# Reading a nanobody's interface with a restriction endonuclease

The target is a bacterial restriction endonuclease, or possibly one domain of it. Its site brings together the acidic end of one helix, a neighbouring helical stretch rich in amide side chains, and the hydrophobic residues between and beside them.

Target sequence: MYDFKELDNKEFELITRDLLQEEFGINFQTFAAGKDQGIDCLFSVDNNYEIVVQCKHYRNSNFSVLFNKLKKEELKKIKRIKPKRYILVTSLDLTLNNKQKILELFEGLIKDLSDIIDFNSLNNLLNNFPQVKKNYLKLWIKDSDYLEHLLGRQTHNKSKIKLSYF

Starting nanobody: QVQLVESGGGLVQPGGSLRLSCAASGFTVPIQLMYWVRQAPGKGPEWLSHMGMVLGFTKYTDSVKGRFTISRDNAKNTLYLQMNSLKPDDTAVYYCVARVYDGEIVYYWGQGTQVTVSS

The two are predicted to dock like this:
């Protein structure tokens, strides 16, 4: 399990963007217009900005701090954006009850529990996309298994055929 | 030895349905994404759909949205493409493709399965 506590908020946003771009196969970016309105979100560029991702990185806080922030401040901002799909990403380890409370708070905006991406979901993404880890030095220096993988890698039945119109 | 085996192709009338399967085996690293790609006679390959293997996100090209559905069975390590409302323009060889990372991005292709839509 990787410890996100050494990342600052911007680094956490960037690794989240990179992981989701790989998993979704679409591009995300922030916009100046969103920041001007106090909205610090990633927007899906390749599907007409229909998906909005919000990152909430906490080093020393708990679910109550996150939930109060969402309830008092973030919900009204997201309702103003009116995305087709809202995805919440947090460095916190959330219980099923925590995720259910968030789902109820954002009724109609969050599709289901899989759109609440917590500490465990982020680690699953990191394990599936090791090419992302290598770009974030703070993570892979502490990961001896990842270092062993890089040193012992082998090539099996490779193809250089590129997909057109990707 | 990595292997992707497509099946379920065949001859079908316009408006009909087919379900393609792709069985994956022999991978020593995680599959990151899986794709369906088709190639009609005399044309280049056309990407149709893909699925992320962690969160299950799916995306489709416009020409198949609403008619084709990508899905998977993790227990059988099998990807599916449900094709409904088939048209003569859907006639092609259909390929399953798996993306992995093993020091570099590598794509593995199956042998393909023929789909023919004609009266």
């Amino acid at each position: 399990m990787y410890d996100f506590k050494e990342l600052d908020n911007k680094e956490f946003e960037l690794i989240t963007r990179d992981l989701l771009q790989e998993e979704f196969g679409i591009n995300f970016q922030t916009f100046a217009a969103g920041k001007d309105q106090g909205i610090d979100c990633l927007f899906s560029v390749d599907n007409n900005y229909e998906i909005v991702v919000q990152c909430k990185h906490y080093r020393n806080s708990n679910f109550s701090v996150l939930f109060n922030k969402l309830k008092k401040e973030e919900l009204k901002k997201i309702k103003r954006i009116k995305p087709k799909r809202y995805i919440l990403v947090t460095s916190l380890d959330l219980t099923l009850n925590n995720k259910q409370k968030i789902l109820e708070l954002f009724e109609g905006l969050i599709k289901d529990l899989s759109d609440i991406i917590d500490f465990n979901s982020l680690n699953n993404l990191l394990n599936n996309f090791p090419q992302v880890k290598k770009n974030y030095l703070k993570l892979w220096i502490k990961d001896s298994d990842y270092l062993e993988h890089l040193l012992g890698r082998q090539t099996h039945n490779k193809s250089k055929i590129k997909l057109s119109y990707f | 030895q990595v292997q992707l085996v497509e099946s379920g192709g065949g001859l079908v009338q316009p408006g009909g349905s087919l379900r393609l399967s792709c069985a994956a085996s022999g991978f020593t690293v995680p599959i990151q994404l899986m794709y369906w790609v088709r190639q009609a006679p005399g044309k280049g390959p056309e990407w149709l759909s893909h699925m992320g293997m962690v969160l299950g996100f799916t995306k489709y090209t416009d020409s198949v949205k609403g008619r084709f559905t990508i899905s998977r069975d993790n227990a059988k390590n099998t990807l599916y493409l449900q094709m409904n409302s088939l048209k003569p323009d859907d006639t092609a060889v259909y390929y399953c493709v798996a993306r992995v990372y093993d020091g570099e991005i590598v794509y593995y292709w199956g042998q393909g399965t023929q789909v023919t839509v004609s009266s």

Every structure and outcome here comes from a structural model, so each is a plausible prediction that no experiment has checked. Numbering runs sequentially along each chain, without an antibody scheme.

At the outset, the nanobody's CDR2 backbone hydrogen-bonds to target E23, while its V54, L55 and F57 cover a patch around target F24 and L125. Q32 in CDR1 meets target N128, F129 and Q131, and R99 in CDR3 forms a salt bridge with target E22. Each step is compared with the working design, the best one so far.

## The CDR3 edge and the CDR2 turn

Q: What does Y101R do in CDR3?

A: It makes a far poorer predicted binder and is dropped. The tyrosine rests against target P130 and Q131 and hydrogen-bonds to K134, whereas with arginine the model finds no reliable placement. Trading a ring for a positive charge beside a lysine may be the cause.

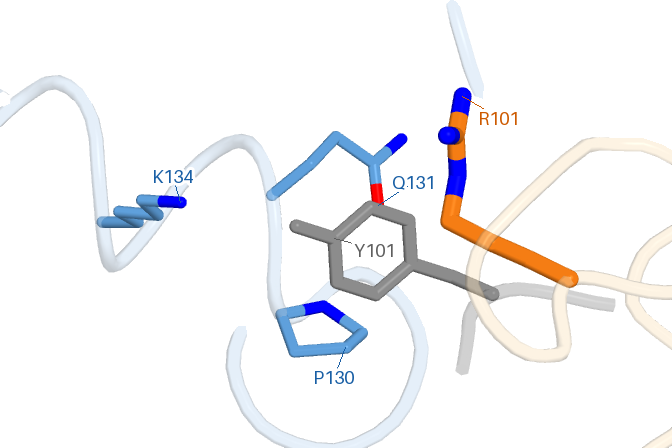
Y101R beside target P130, Q131 and K134, with the old side chain gray, the new one orange and target residues blue. These views use one predicted model apiece and draw its polar contacts as dashes; a bond that most other predictions lack is treated as absent in the text.

Q: How does G56S fare in CDR2?

A: The result is a poorer predicted binder, so glycine stays. The backbone hydrogen bond to target E23 survives, but the nanobody shifts. Perhaps this turn needs a shape that glycine adopts more easily.

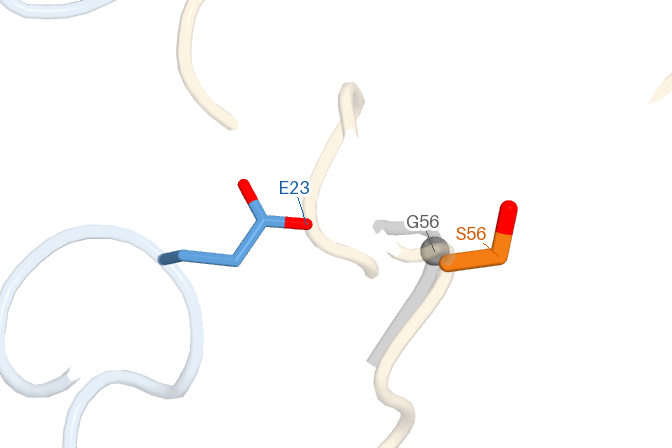
G56S next to target E23.

Q: What about Y101W, back in CDR3?

A: This is a better predicted binder and becomes the working design. Tryptophan gives up the hydrogen bond to target K134 but still lies against P130 and Q131, and binder L55 gains contact with target I117. Together with the arginine result, this suggests that an aromatic face matters more here than the hydrogen bond.

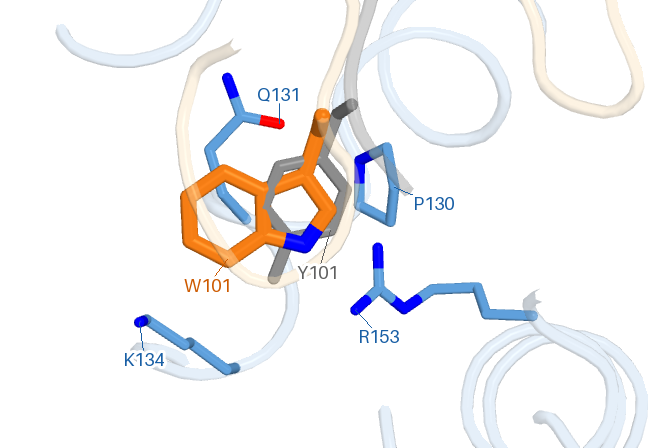
Y101W with target P130, Q131, K134 and R153.

Q: What happens when L55I and F57L come together?

A: The pair gives a far poorer predicted binder and is set aside. Binder position 55 exchanges target F24 for S114, while position 57 keeps target F24 but leaves I51 and R85 for E23 and I87. The nanobody moves, and its P30 and I31 lose hold of target N128. Either replacement could be responsible.

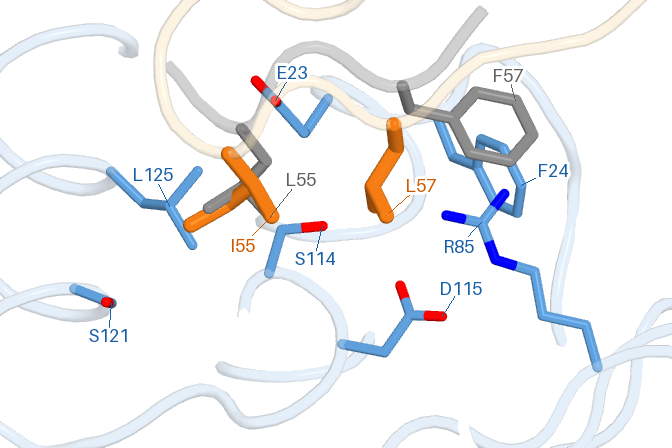
L55I and F57L among target E23, F24, R85, S114 and L125.

## CDR1 and the flanking loops

Q: How do Q32L in CDR1 and Y107I in CDR3 work out?

A: The design is a far poorer predicted binder, and neither is kept. No dependable complex emerges. Leucine cannot reproduce the glutamine's hydrogen bonds to target Q131 and the backbone of N128, but removing the tyrosine that lies against target K162 and L163 could also matter.

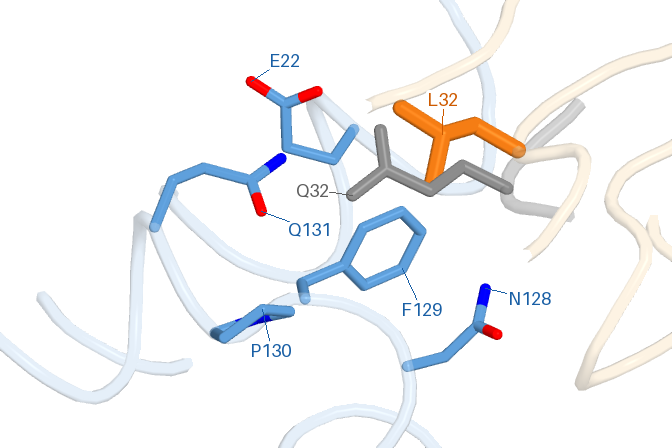
Q32L near target N128, F129, P130 and Q131.

Q: And K59Y with Y108K?

A: A better predicted binder results, and both replacements carry forward. Tyrosine 59 touches target I26 as lysine did, and its ring may suit that hydrophobic neighbour. Binder position 108 loses its contact with target K158. As the nanobody resettles, its H50 gains target G25, while its P30 and L33 loosen from target N128 and F129. Neither replacement can be credited alone.

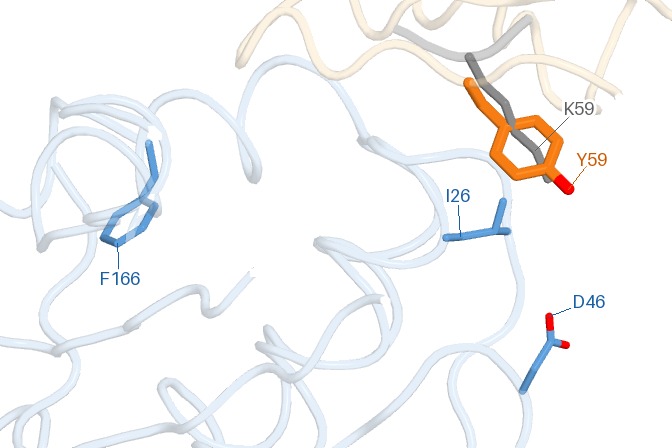
K59Y with target I26, D46 and F166.

Q: What follows from Q32M plus G52A?

A: This variant is a far poorer predicted binder and is discarded. The model cannot place it with confidence. Methionine lacks the amide that bonds to target N128 and Q131, and alanine adds a methyl where glycine only grazes target E23, so lost bonds and crowding are both plausible.

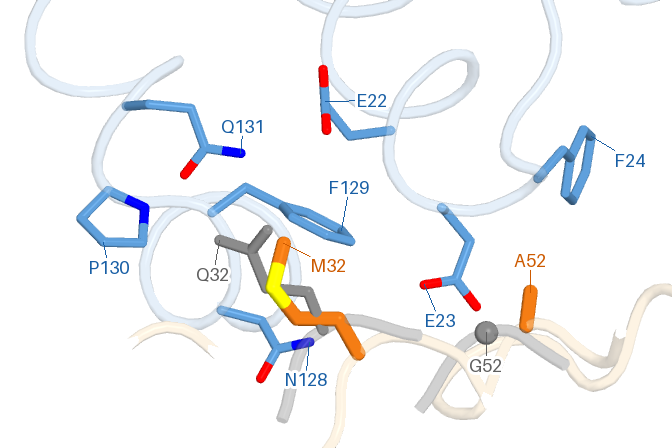
Q32M and G52A near target E23, F24, N128 and Q131.

Q: What if CDR2 takes L55A and F57V?

A: It yields a far poorer predicted binder, so the working design stands. Leucine meets target E23, I117 and L125, and phenylalanine meets target F24, I51 and R85. The smaller pair has no convincing bound arrangement, probably because it leaves this largely hydrophobic surface underfilled.

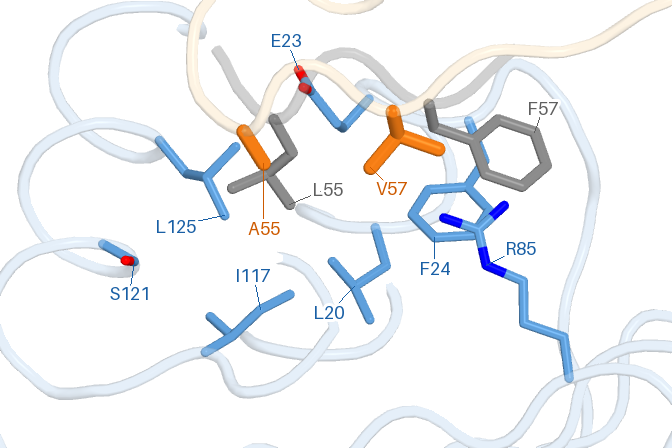
L55A and F57V facing target E23, F24, R85, I117 and L125.

Q: What is the effect of I105F in CDR3?

A: The design is a comparable predicted binder, and the replacement is not adopted. Phenylalanine reaches target Q131, where isoleucine has no stable contact, but the added touch brings no evident benefit.

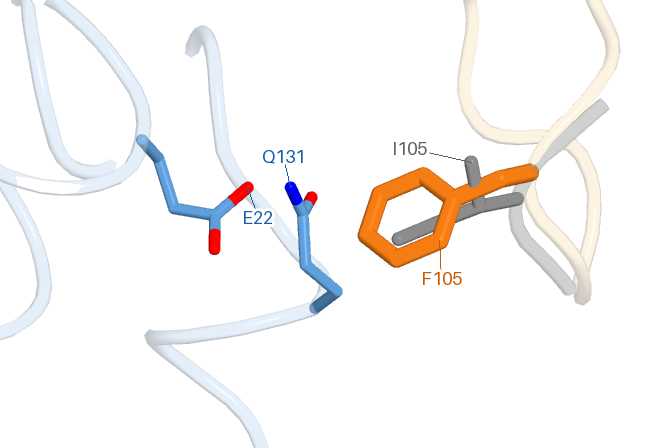
I105F near target E22 and Q131.

## Around the target's acidic helix end

Q: Where do L33G and F57Y lead?

A: They lead to a far poorer predicted binder, and both are dropped. Glycine loses the leucine's light touch on target E22 through G25 and F129. Tyrosine keeps target F24 and R85, trades I51 for I87, and hydrogen-bonds to D115. A more flexible CDR1 or a displaced ring might outweigh that new bond.

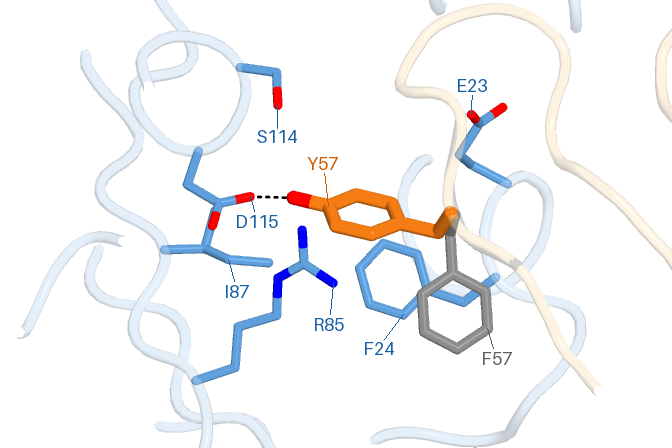
F57Y, with the old binder laid onto the new pose, near target F24, R85, I87 and D115.

Q: What comes of L33Y with G56H?

A: The combination is a far poorer predicted binder and is not kept. Its docking is too uncertain to assign contacts. Both original residues lie by target E23, where rings may be hard to fit, and the earlier serine result casts suspicion on losing binder G56.

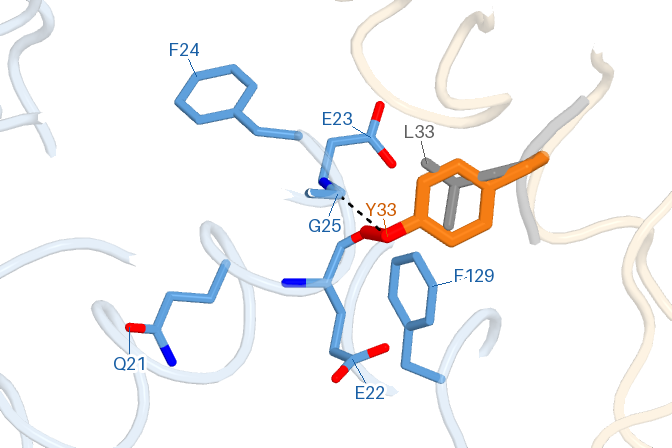
L33Y beside target Q21 through G25 and F129.

Q: How about L33R with L55I?

A: This is a better predicted binder and the new working design. Where leucine only brushes the target, arginine hydrogen-bonds to the backbone of target E22 and lies against G25. A positive side chain plausibly suits this acidic helix end and its exposed carbonyls.

Isoleucine 55 keeps target E23, I117 and L125 and adds F24. Binder M53 gains a backbone hydrogen bond to target E23, and binder F57 and Y59 reach target Y49. The credit cannot be divided, but L55I is tolerated here, which hints that F57L was the trouble in their earlier pairing.

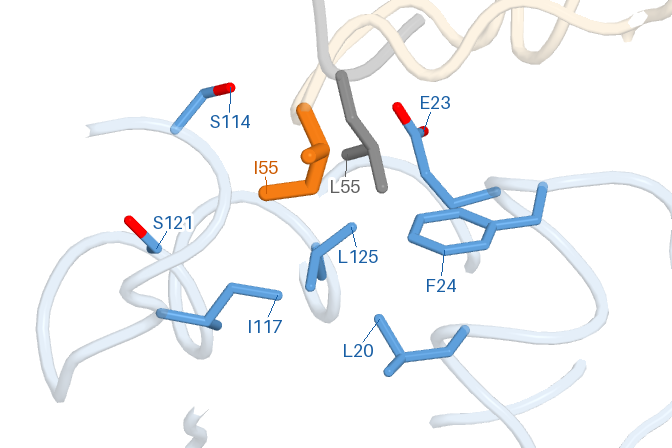
L55I among target E23, F24, I117 and L125.

## Across the three loops

Q: What does I105F do in this new setting?

A: The variant is neither a better nor a poorer predicted binder, so isoleucine stays. The ring again adds contact with target Q131, while binder K65 loses its hydrogen bond to the backbone of target N48.

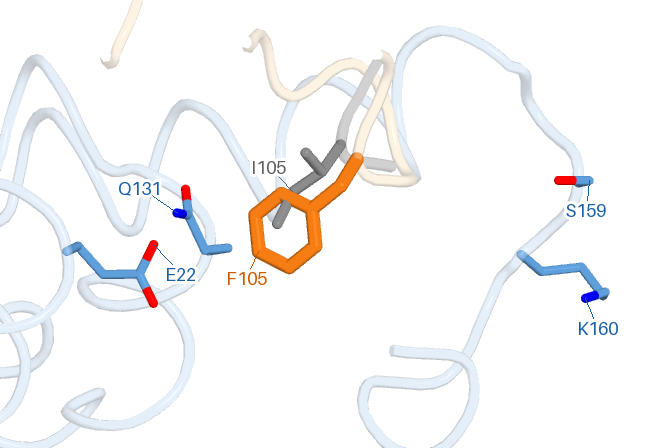
I105F with target E22, Q131, S159 and K160.

Q: What do V29P and V106I bring?

A: They give about as good a predicted binder and are not carried forward. Neither position holds a lasting target contact before or after, which may explain the indifference.

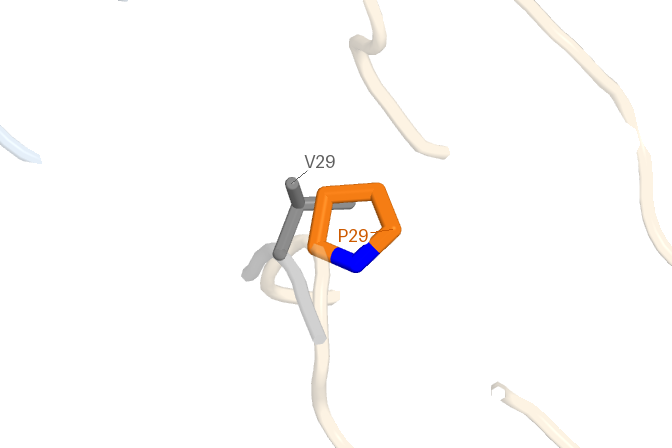
V29P, with no target residue close enough to draw.

Q: What happens with Q32F alone?

A: It is a far poorer predicted binder, and glutamine remains. The ring lies against target N128, F129 and P130 but forfeits the hydrogen bonds to N128 and Q131. The nanobody shifts, and its I31, I55 and F57 lose their links to target N128, F24 and Y49, respectively. This step isolates position 32 and suggests, in line with the leucine and methionine variants, that hydrophobic packing cannot replace the amide.

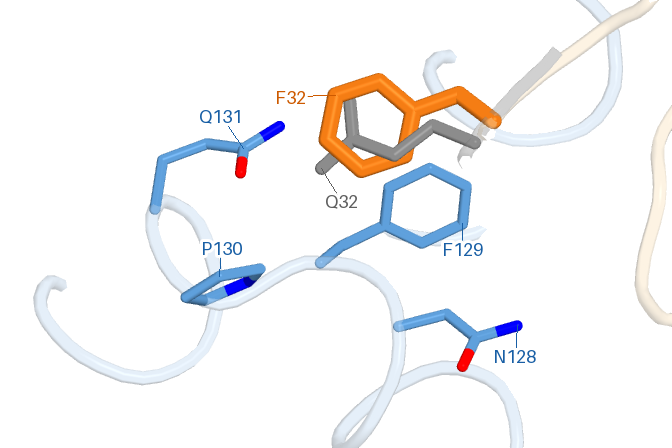
Q32F against target N128, F129, P130 and Q131.

Q: How does I105F behave alongside V106I?

A: The outcome is a similar predicted binder, leaving the working design unchanged. Phenylalanine again finds target Q131, and binder position 106 stays unengaged. Binder I55 loses target F24, and binder F57 and Y59 lose target Y49. The contacts do not explain why this costs so little.

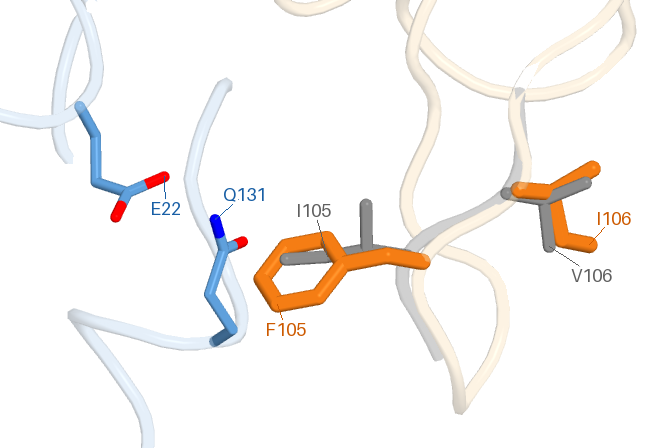
I105F and V106I, with the old binder laid onto the new pose, near target E22 and Q131.

Q: What about G52I and Y59F in CDR2?

A: They produce a far poorer predicted binder and are rejected. No trustworthy placement remains. Isoleucine may crowd target E23, as alanine may have done. Phenylalanine retains the ring that meets target I26 and Y49, though its missing hydroxyl cannot be ruled out as a cause.

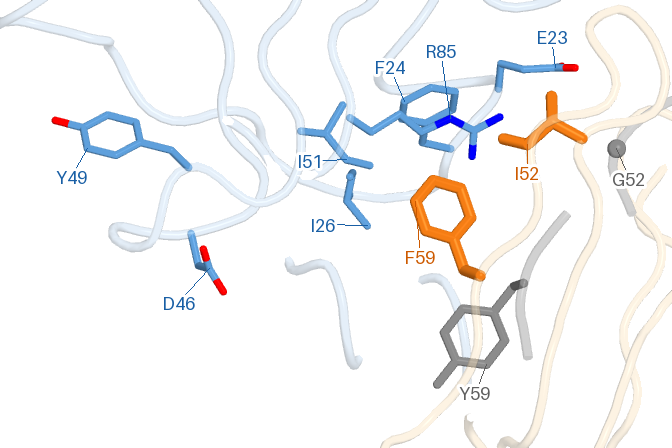
Y59F and G52I near target E23, F24, I26, D46 and Y49.

## The whole interface

The best design carries L33R, L55I, K59Y, Y101W and Y108K. It is a far better predicted binder than the start, with a confidently modelled interface.

Final nanobody: QVQLVESGGGLVQPGGSLRLSCAASGFTVPIQRMYWVRQAPGKGPEWLSHMGMVIGFTYYTDSVKGRFTISRDNAKNTLYLQMNSLKPDDTAVYYCVARVWDGEIVYKWGQGTQVTVSS

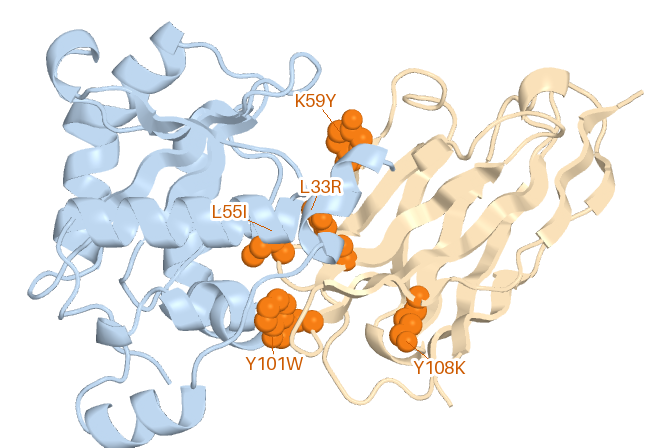
The final complex, with the target pale blue, the binder pale orange and side chains that differ from the start as orange spheres.

The predictions favor a CDR2 whose backbone, from 53 to 56, hydrogen-bonds to target E23. They favor substantial aliphatic side chains at binder 54 and 55 over target L125, and phenylalanine at 57 against target F24 and I51. Around this core, they prefer glutamine at 32 for its hydrogen bonds and tryptophan at 101 against target P130 and Q131. Arginine at 33, joining binder R99 at target E22, and tyrosine at 59, over target I26 and Y49, also fit, though each arrives with a partner replacement.

The predictions disfavor hydrophobic replacements at binder 32, arginine at 101 and giving up glycine at 56. On the weaker evidence of paired replacements, they also argue against adding bulk at 52, placing glycine or tyrosine at 33, shrinking 55, or exchanging the phenylalanine at 57.